# Mutating a minibinder against a bacterial hydrolase

The target is a bacterial hydrolase: MPLSQLDANAALIVVDLQKGIVALPTVHDTADIVARSASLARAFRASGRPVVLVHVTGGAPGRTDAGARPFPSDPSFIEFVPEIERAPSDHIVEKKRWGAFHGTDLDSWLLGKGVEQVVIVGVATSIGVESTARFASEHGYNVVVVPDAMTDLVASAHENSVNTIFPRIAETTTTAELLKAIG

The starting minibinder is: GKTLRERFAEKADYFYYTLYNFPLSPEGVIELLKRAGVEFETDDPDEVLADFLDLVKEANPNIFEYVIRDFSQ

Co-folded model of the target and the binder:
């Protein structure tokens, strides 16, 4: 699907490409998701566009049907995968919720860069990616989603985000089309 | 690899995190166990899945009931 516009300072937000999440049994090969996200990050940096790397280090404290929410104790769980090729210019966001905006510096940091458009990739489509996309929309950003740079643990969850939710809050593109738009 | 019981004792918090946050199919749980280094001594992965679910049910009945509901996709 064609983008209406790619802003010169659009920011890439890479959700949770960390060792513990990338290892999960996702419906698409996470090696492909990581490779596509890394390609986009390189292109964003090379064009002077901001890159944000997000990782999750905890969860919401509220009770659920399943009881208390555990978080893995292995310190490697929260480490970015080396294949994302983290650069010194990247902004790091640590989140303790599904969405990258809640309780973080993400909104204030993006505003300080004059960013009005965000491009969102990562894992999992219906969880951290969708929550981040929904709140970016609520904050007034122009949201772009790149479904071929996302995955989930259940196909129907991924498909609901891509086909039902994202068209109502974002513009949709592919990794290849976005790379072409950057030049 | 280690036995299922040994891996469960070692990695329970990782298994519970995954089961809480992501709706997994039965095949997804089997793959999770393989990636966690559980040694599958049988060519019937449904047997290993059943044993895992018994361990979860014994240790955390609330998670067990939640997981079973998710198996319907």
């Amino acid at each position: 699907m064609p983008l209406s516009q790619l802003d010169a300072n659009a920011a890439l937000i890479v959700v949770d490409l960390q060792k513990g999440i990338v290892a999960l049994p996702t419906v698409h090969d996470t090696a492909d998701i990581v490779a596509r996200s890394a390609s986009l990050a390189r292109a964003f940096r090379a064009s002077g566009r901001p890159v944000v790397l997000v990782h999750v280090t905890g969860g919401a404290p509220g009770r659920t049907d399943a009881g208390a929410r555990p978080f893995p104790s292995d310190p490697s769980f929260i480490e970015f995968v080396p294949e994302i090729e983290r650069a010194p210019s990247d902004h790091i966001v640590e989140k303790k919720r599904w969405g990258a905006f809640h309780g973080t510096d993400l909104d204030s940091w993006l505003l300080g860069k004059g960013v009005e458009q965000v491009v969102i990739v990562g894992v999992a489509t219906s969880i951290g990616v969708e929550s981040t996309a929904r709140f970016a929309s609520e904050h007034g950003y122009n949201v772009v989603v790149v479904p071929d740079a996302m995955t989930d643990l259940v196909a129907s969850a991924h498909e609901n985000s891509v086909n039902t939710i994202f068209p109502r809050i974002a513009e949709t593109t592919t990794t290849a089309e976005l790379l072409k738009a950057i030049g | 690899g280690k036995t299922l019981r040994e891996r469960f004792a070692e990695k329970a918090d990782y298994f519970y995190y995954t089961l809480y946050n992501f709706p997994l199919s039965p095949e997804g749980v089997i793959e999770l166990l393989k990636r966690a280094g559980v040694e599958f001594e049988t060519d019937d992965p449904d047997e290993v899945l059943a044993d895992f679910l018994d361990l979860v049910k014994e240790a955390n009945p609330n998670i067990f009931e939640y997981v079973i509901r998710d198996f319907s996709q």

All structures and changes in binding described here are computer predictions, not measurements.

1. What does Asp13Leu + Asn62Ile do to the starting binder? Asp13 rests against the target's Pro72 and hydrogen-bonds to its Ser73, while Asn62 touches its Ala66. The variant ranks far worse, and the model cannot place it reliably. Leucine's inability to make those hydrogen bonds may matter, but either mutation could be responsible.

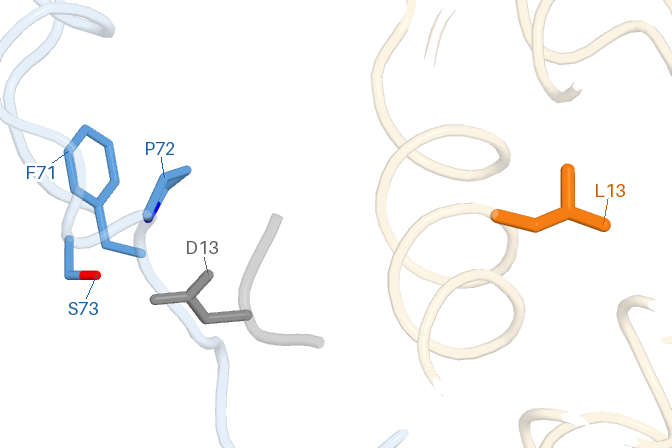
Asp13Leu overlaid on the earlier pose near target Pro72 and Ser73, with the old side chain gray, the new one orange and target residues blue. The close-ups each come from a single predicted structure, whose polar contacts are dashed; some don't hold up in repeat predictions, and the text doesn't count them.

2. How does Ala36Gln fare? Ala36, in the binder's second helix, has no consistent contact with the target. This variant outperforms the start in silico and becomes the current lead. Glutamine only grazes target Ala23, so the contacts do little to explain the gain.

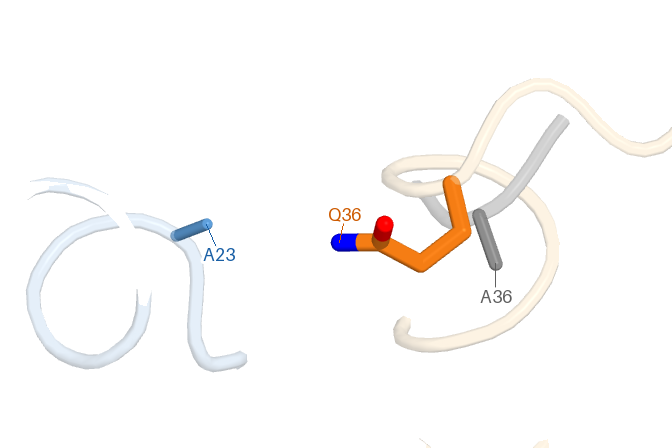
Ala36Gln beside target Ala23.

3. What about Thr18Ile in the first helix, where threonine lies against target Leu24? It ranks worse than the current lead. Isoleucine keeps that contact, but binder Tyr14 loses its hold on target Gly20, and binder Arg35 stops packing against target Leu24. The extra bulk may nudge its neighbors out of place.

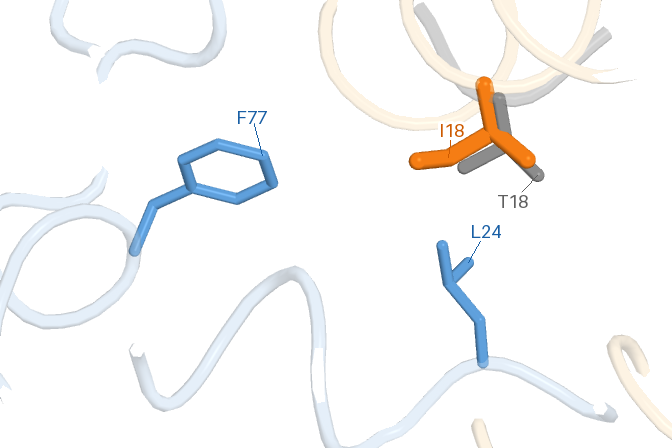
Thr18Ile with target Leu24 and Phe77.

4. Does Gly28Gln change anything? Gly28, in the second helix, just brushes target Pro25. By the model, the variant is more likely to bind, and it takes over as the current lead. Glutamine lies against target Pro25 and hydrogen-bonds to the backbones of target Pro25 and Leu153, probably anchoring the helix to two loops at once.

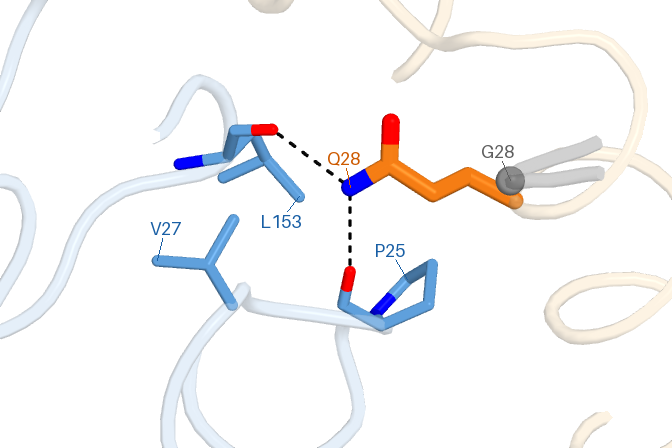
Gly28Gln among target Pro25, Val27 and Leu153.

5. What happens with Phe22Glu? This binder loop residue nestles among target Leu24, Ile127 and Leu153. The variant underperforms by a wide margin in silico. No reliable binding arrangement emerges, plausibly because burying a charge among hydrophobic side chains is costly.

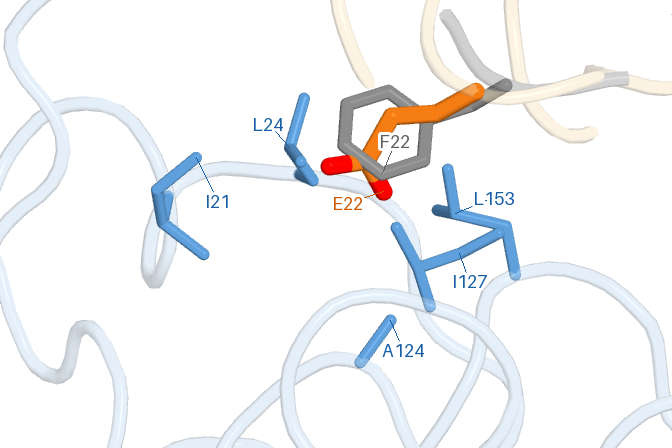
Phe22Glu amid target Leu24, Ile127 and Leu153.

6. How does Leu24Met compare? The binder's Leu24, in the same loop, touches target Leu153. The mutation ranks better and joins Ala36Gln and Gly28Gln in the current lead. Methionine retains that contact and also reaches target Pro25, suggesting that a longer, flexible chain covers this nonpolar surface more fully. Binder Asp13 also picks up target Pro70.

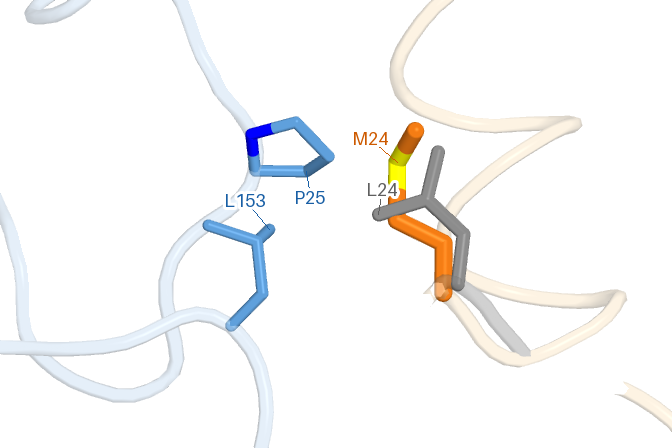
Leu24Met with target Pro25 and Leu153.

7. Where does Asp13Tyr + Asn62Ile land? Asp13 now touches target Pro70 and Pro72 while bonding to target Ser73, and Asn62 meets target Ala66. The pair ranks far below the current lead, and its placement is uncertain. A bulky ring may fit poorly where aspartate sat, though its effect cannot be separated from that of Asn62Ile.

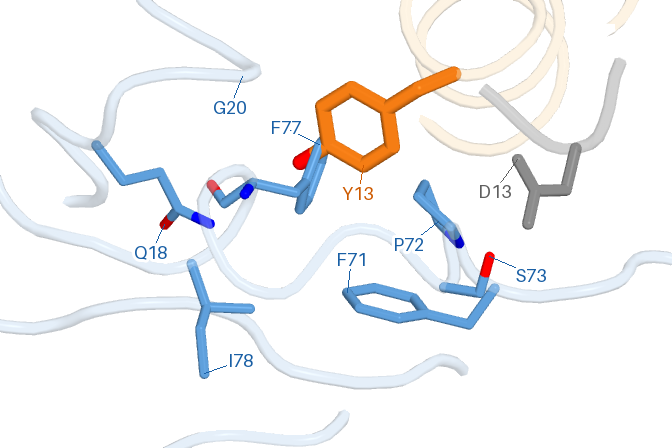
Asp13Tyr overlaid on the earlier pose near target Phe71, Pro72, Ser73 and Phe77.

8. What follows from Tyr20Gly? This first-helix tyrosine contacts target Thr64, Ala66 and Arg69, hydrogen-bonding to the last. The ranking is about the same, so the current lead stays. Glycine only skims target Ala66 and Arg69, but that arginine gains a hydrogen bond from binder Asn21 and packing from binder Ile63, which may compensate.

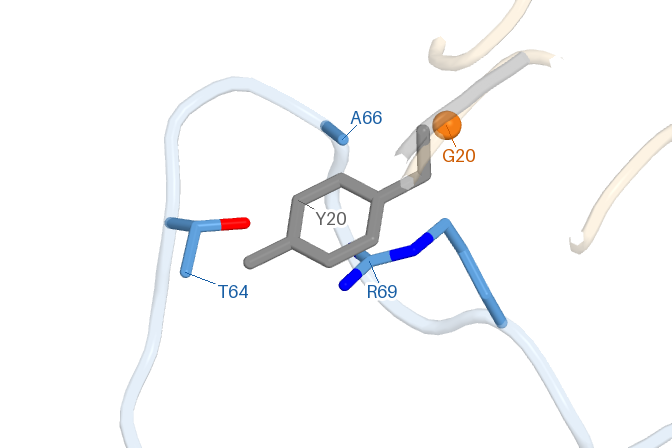
Tyr20Gly facing target Thr64, Ala66 and Arg69.

9. How does the model treat Phe22Gln, which replaces the ring lying against target Leu24, Ile127 and Leu153? It finds the variant far less likely to bind. Of those partners, glutamine keeps only Leu153. Since a neutral replacement also suffers, lost hydrophobic packing seems a better explanation than charge alone.

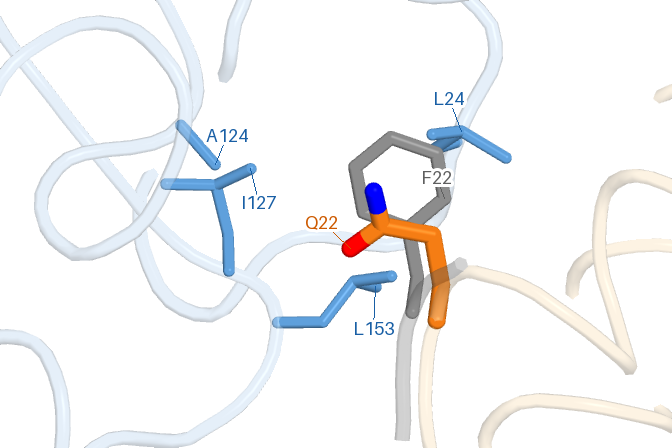
Phe22Gln near target Leu24, Ile127 and Leu153.

10. What is the effect of Asp13Glu? Aspartate sits against target Pro70 and Pro72 and bonds to both the backbone and side chain of target Ser73. The variant ranks far worse. Glutamate preserves the charge and those bonds but loses the proline contacts, and binder Tyr20 loses its bond to target Arg69. The added length probably spoils a close fit.

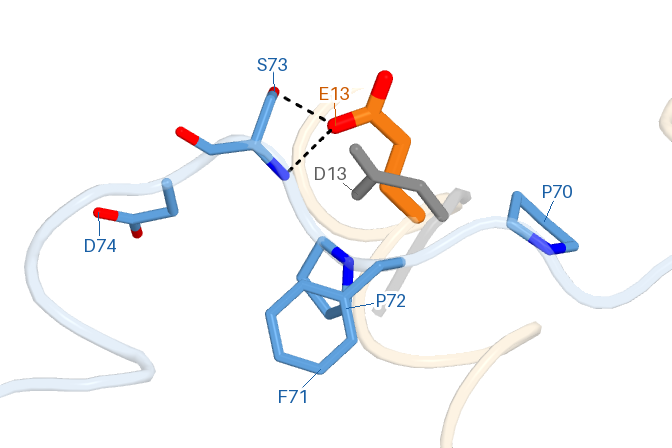
Asp13Glu along the target loop from Pro70 to Asp74.

11. Does Asn62Asp + Ile63Ala shift the ranking? Both original residues, in the fourth helix, lean on target Ala66. The variant underperforms the current lead in silico. Neither replacement holds a steady contact: alanine may be too short, and aspartate may be repelled by nearby target Asp65, but their separate effects are unknown.

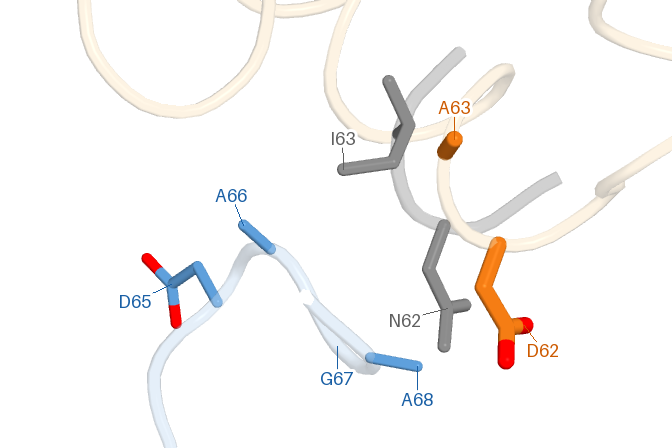
Asn62Asp + Ile63Ala by the target loop from Asp65 to Ala68.

12. What comes of Gln36Tyr + Asn62Glu? Gln36 lightly touches target Ala23, and Asn62 rests on target Ala66. Binding is far less likely, by the model, which settles on no dependable arrangement. Negative charge near target Asp65 is again a possible cause, as is the bulk of tyrosine.

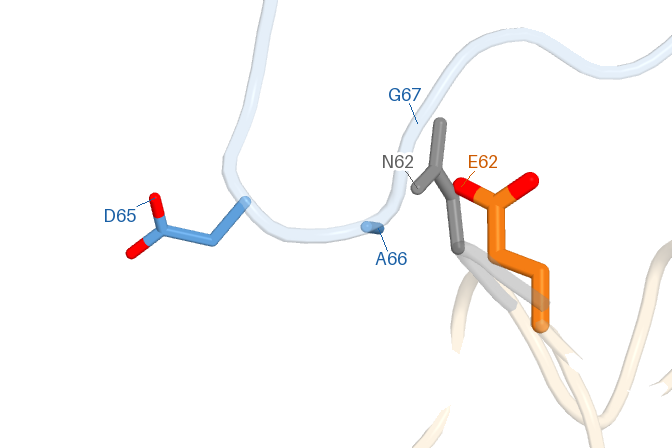
Asn62Glu near target Asp65, Ala66 and Gly67.

13. And Asp13Val, at the position that touches target Pro70 and Pro72 and bonds to target Ser73? It ranks far worse. Valine packs against target Pro70, Phe71 and Pro72 but makes no hydrogen bonds. Together with Asp13Glu, this suggests that the site needs both polar bonding and a compact fit.

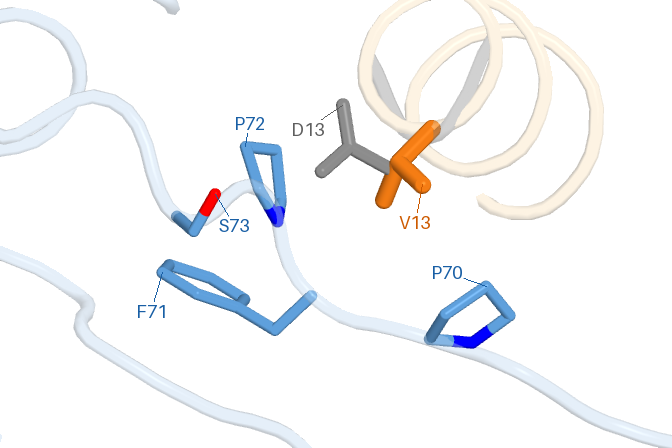
Asp13Val with target Pro70, Phe71, Pro72 and Ser73.

14. How does Phe22Met + Arg69Tyr perform? Phe22 contacts target Leu24, Ile127 and Leu153, while the binder's Arg69, in the fourth helix, forms a salt bridge with target Asp65. The variant underperforms heavily in silico, and its contacts cannot be read with confidence. Losing the phenylalanine ring, the charge pair or both could be the reason.

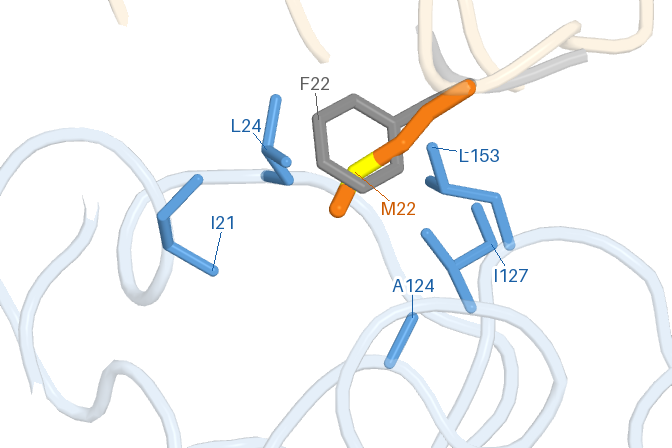
Phe22Met among target Ile21, Leu24, Ile127 and Leu153.

15. What does Arg35Lys do? From the second helix, Arg35 hydrogen-bonds to the backbones of target Ala23 and Leu24 and lies against target Pro25. The model rates this variant far less likely to bind. Lysine retains only the bond to target Ala23, so positive charge alone appears insufficient.

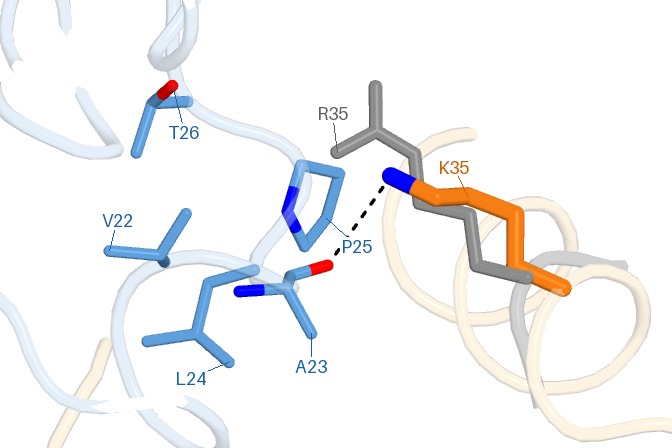
Arg35Lys beside target Ala23, Leu24 and Pro25.

16. Where does Pro23Met + Asn62Trp stand? Pro23, in the binder's loop, touches target Val154, and Asn62 touches target Ala66. It ranks far worse, with no trustworthy placement on the target. Removing proline may loosen the loop, or tryptophan may crowd the interface.

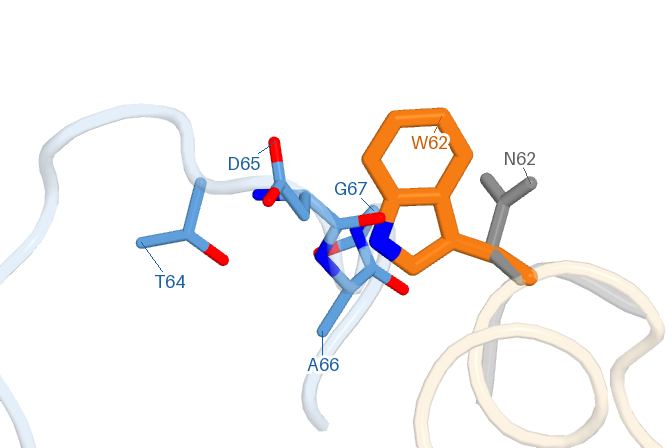
Asn62Trp overlaid on the earlier pose near target Asp65, Ala66 and Gly67.

17. What about Arg35Met, replacing the arginine that bonds to target Ala23 and Leu24 and touches target Pro25? It ranks about level with the current lead and is not carried forward. Methionine packs against all three residues, while binder Tyr20 rearranges its contacts. Broad packing may substitute for hydrogen bonds here, something lysine does not supply.

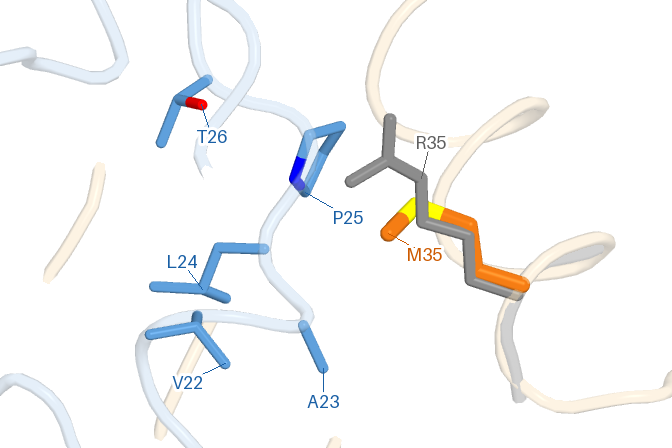
Arg35Met beside target Ala23, Leu24 and Pro25.

18. How does Tyr20Gly + Tyr66Val fare? Tyr20 engages target Thr64, Ala66 and Arg69, and Tyr66, in the fourth helix, lies on target Asp65 and Ala66. The pair ranks better and becomes the current lead. Valine keeps both of its predecessor's partners, and binder Asn62 gains target Gly67. Target Arg69 now bonds to the binder's Gly20 backbone and Asn21 and packs against its Ile63. Since Tyr20Gly alone is neutral, Tyr66Val seems to tip the balance, perhaps because the two smaller residues let the target loop settle closer.

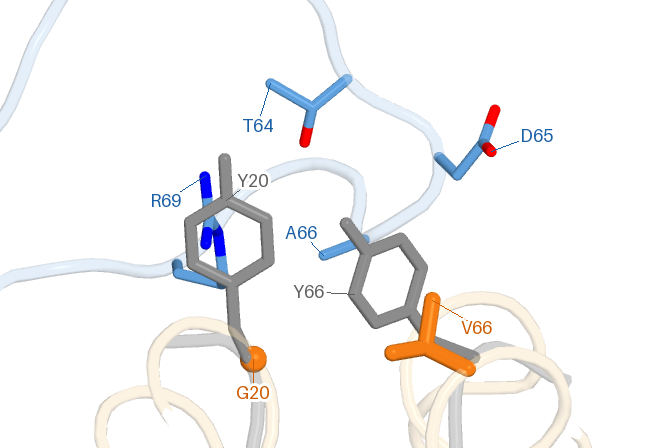
Tyr20Gly + Tyr66Val with target Thr64, Asp65, Ala66 and Arg69.

The best design overall carries Tyr20Gly + Leu24Met + Gly28Gln + Ala36Gln + Tyr66Val, ranks far better than the start and has a confidently predicted interface: GKTLRERFAEKADYFYYTLGNFPMSPEQVIELLKRQGVEFETDDPDEVLADFLDLVKEANPNIFEVVIRDFSQ

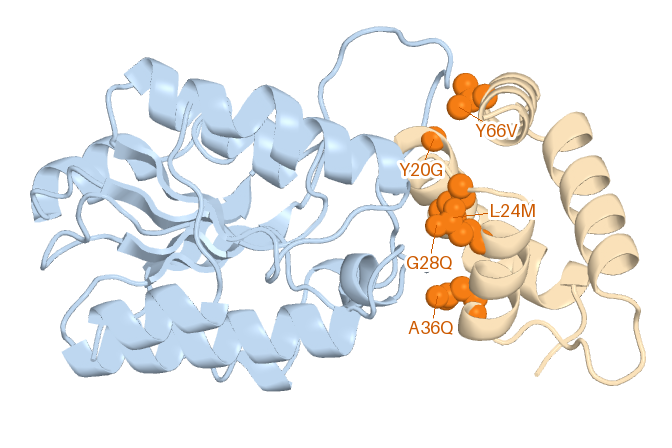
The final complex, with the target pale blue, the binder pale orange and side chains that differ from the start as orange spheres.

Against this target, the predictions favor a binder with phenylalanine at position 22, filling the hydrophobic patch of target Ile21, Leu24, Ile127 and Leu153, and aspartate at 13, bonding to target Ser73 while staying close to Pro72 in the same loop. Around target Pro25, they favor side chains with reach: methionine at binder position 24, glutamine at 28, and arginine or methionine at 35. Glutamine at 36 helps for unclear reasons.

Facing the target loop from Asp65 to Arg69, the model prefers the small binder residues Gly20 and Val66 together, with the binder's Asn62, Ile63 and Arg69 retained, although those three are only ever changed in double mutants. It disfavors polar replacements at binder position 22, longer or nonpolar ones at 13, lysine at 35 and isoleucine at 18.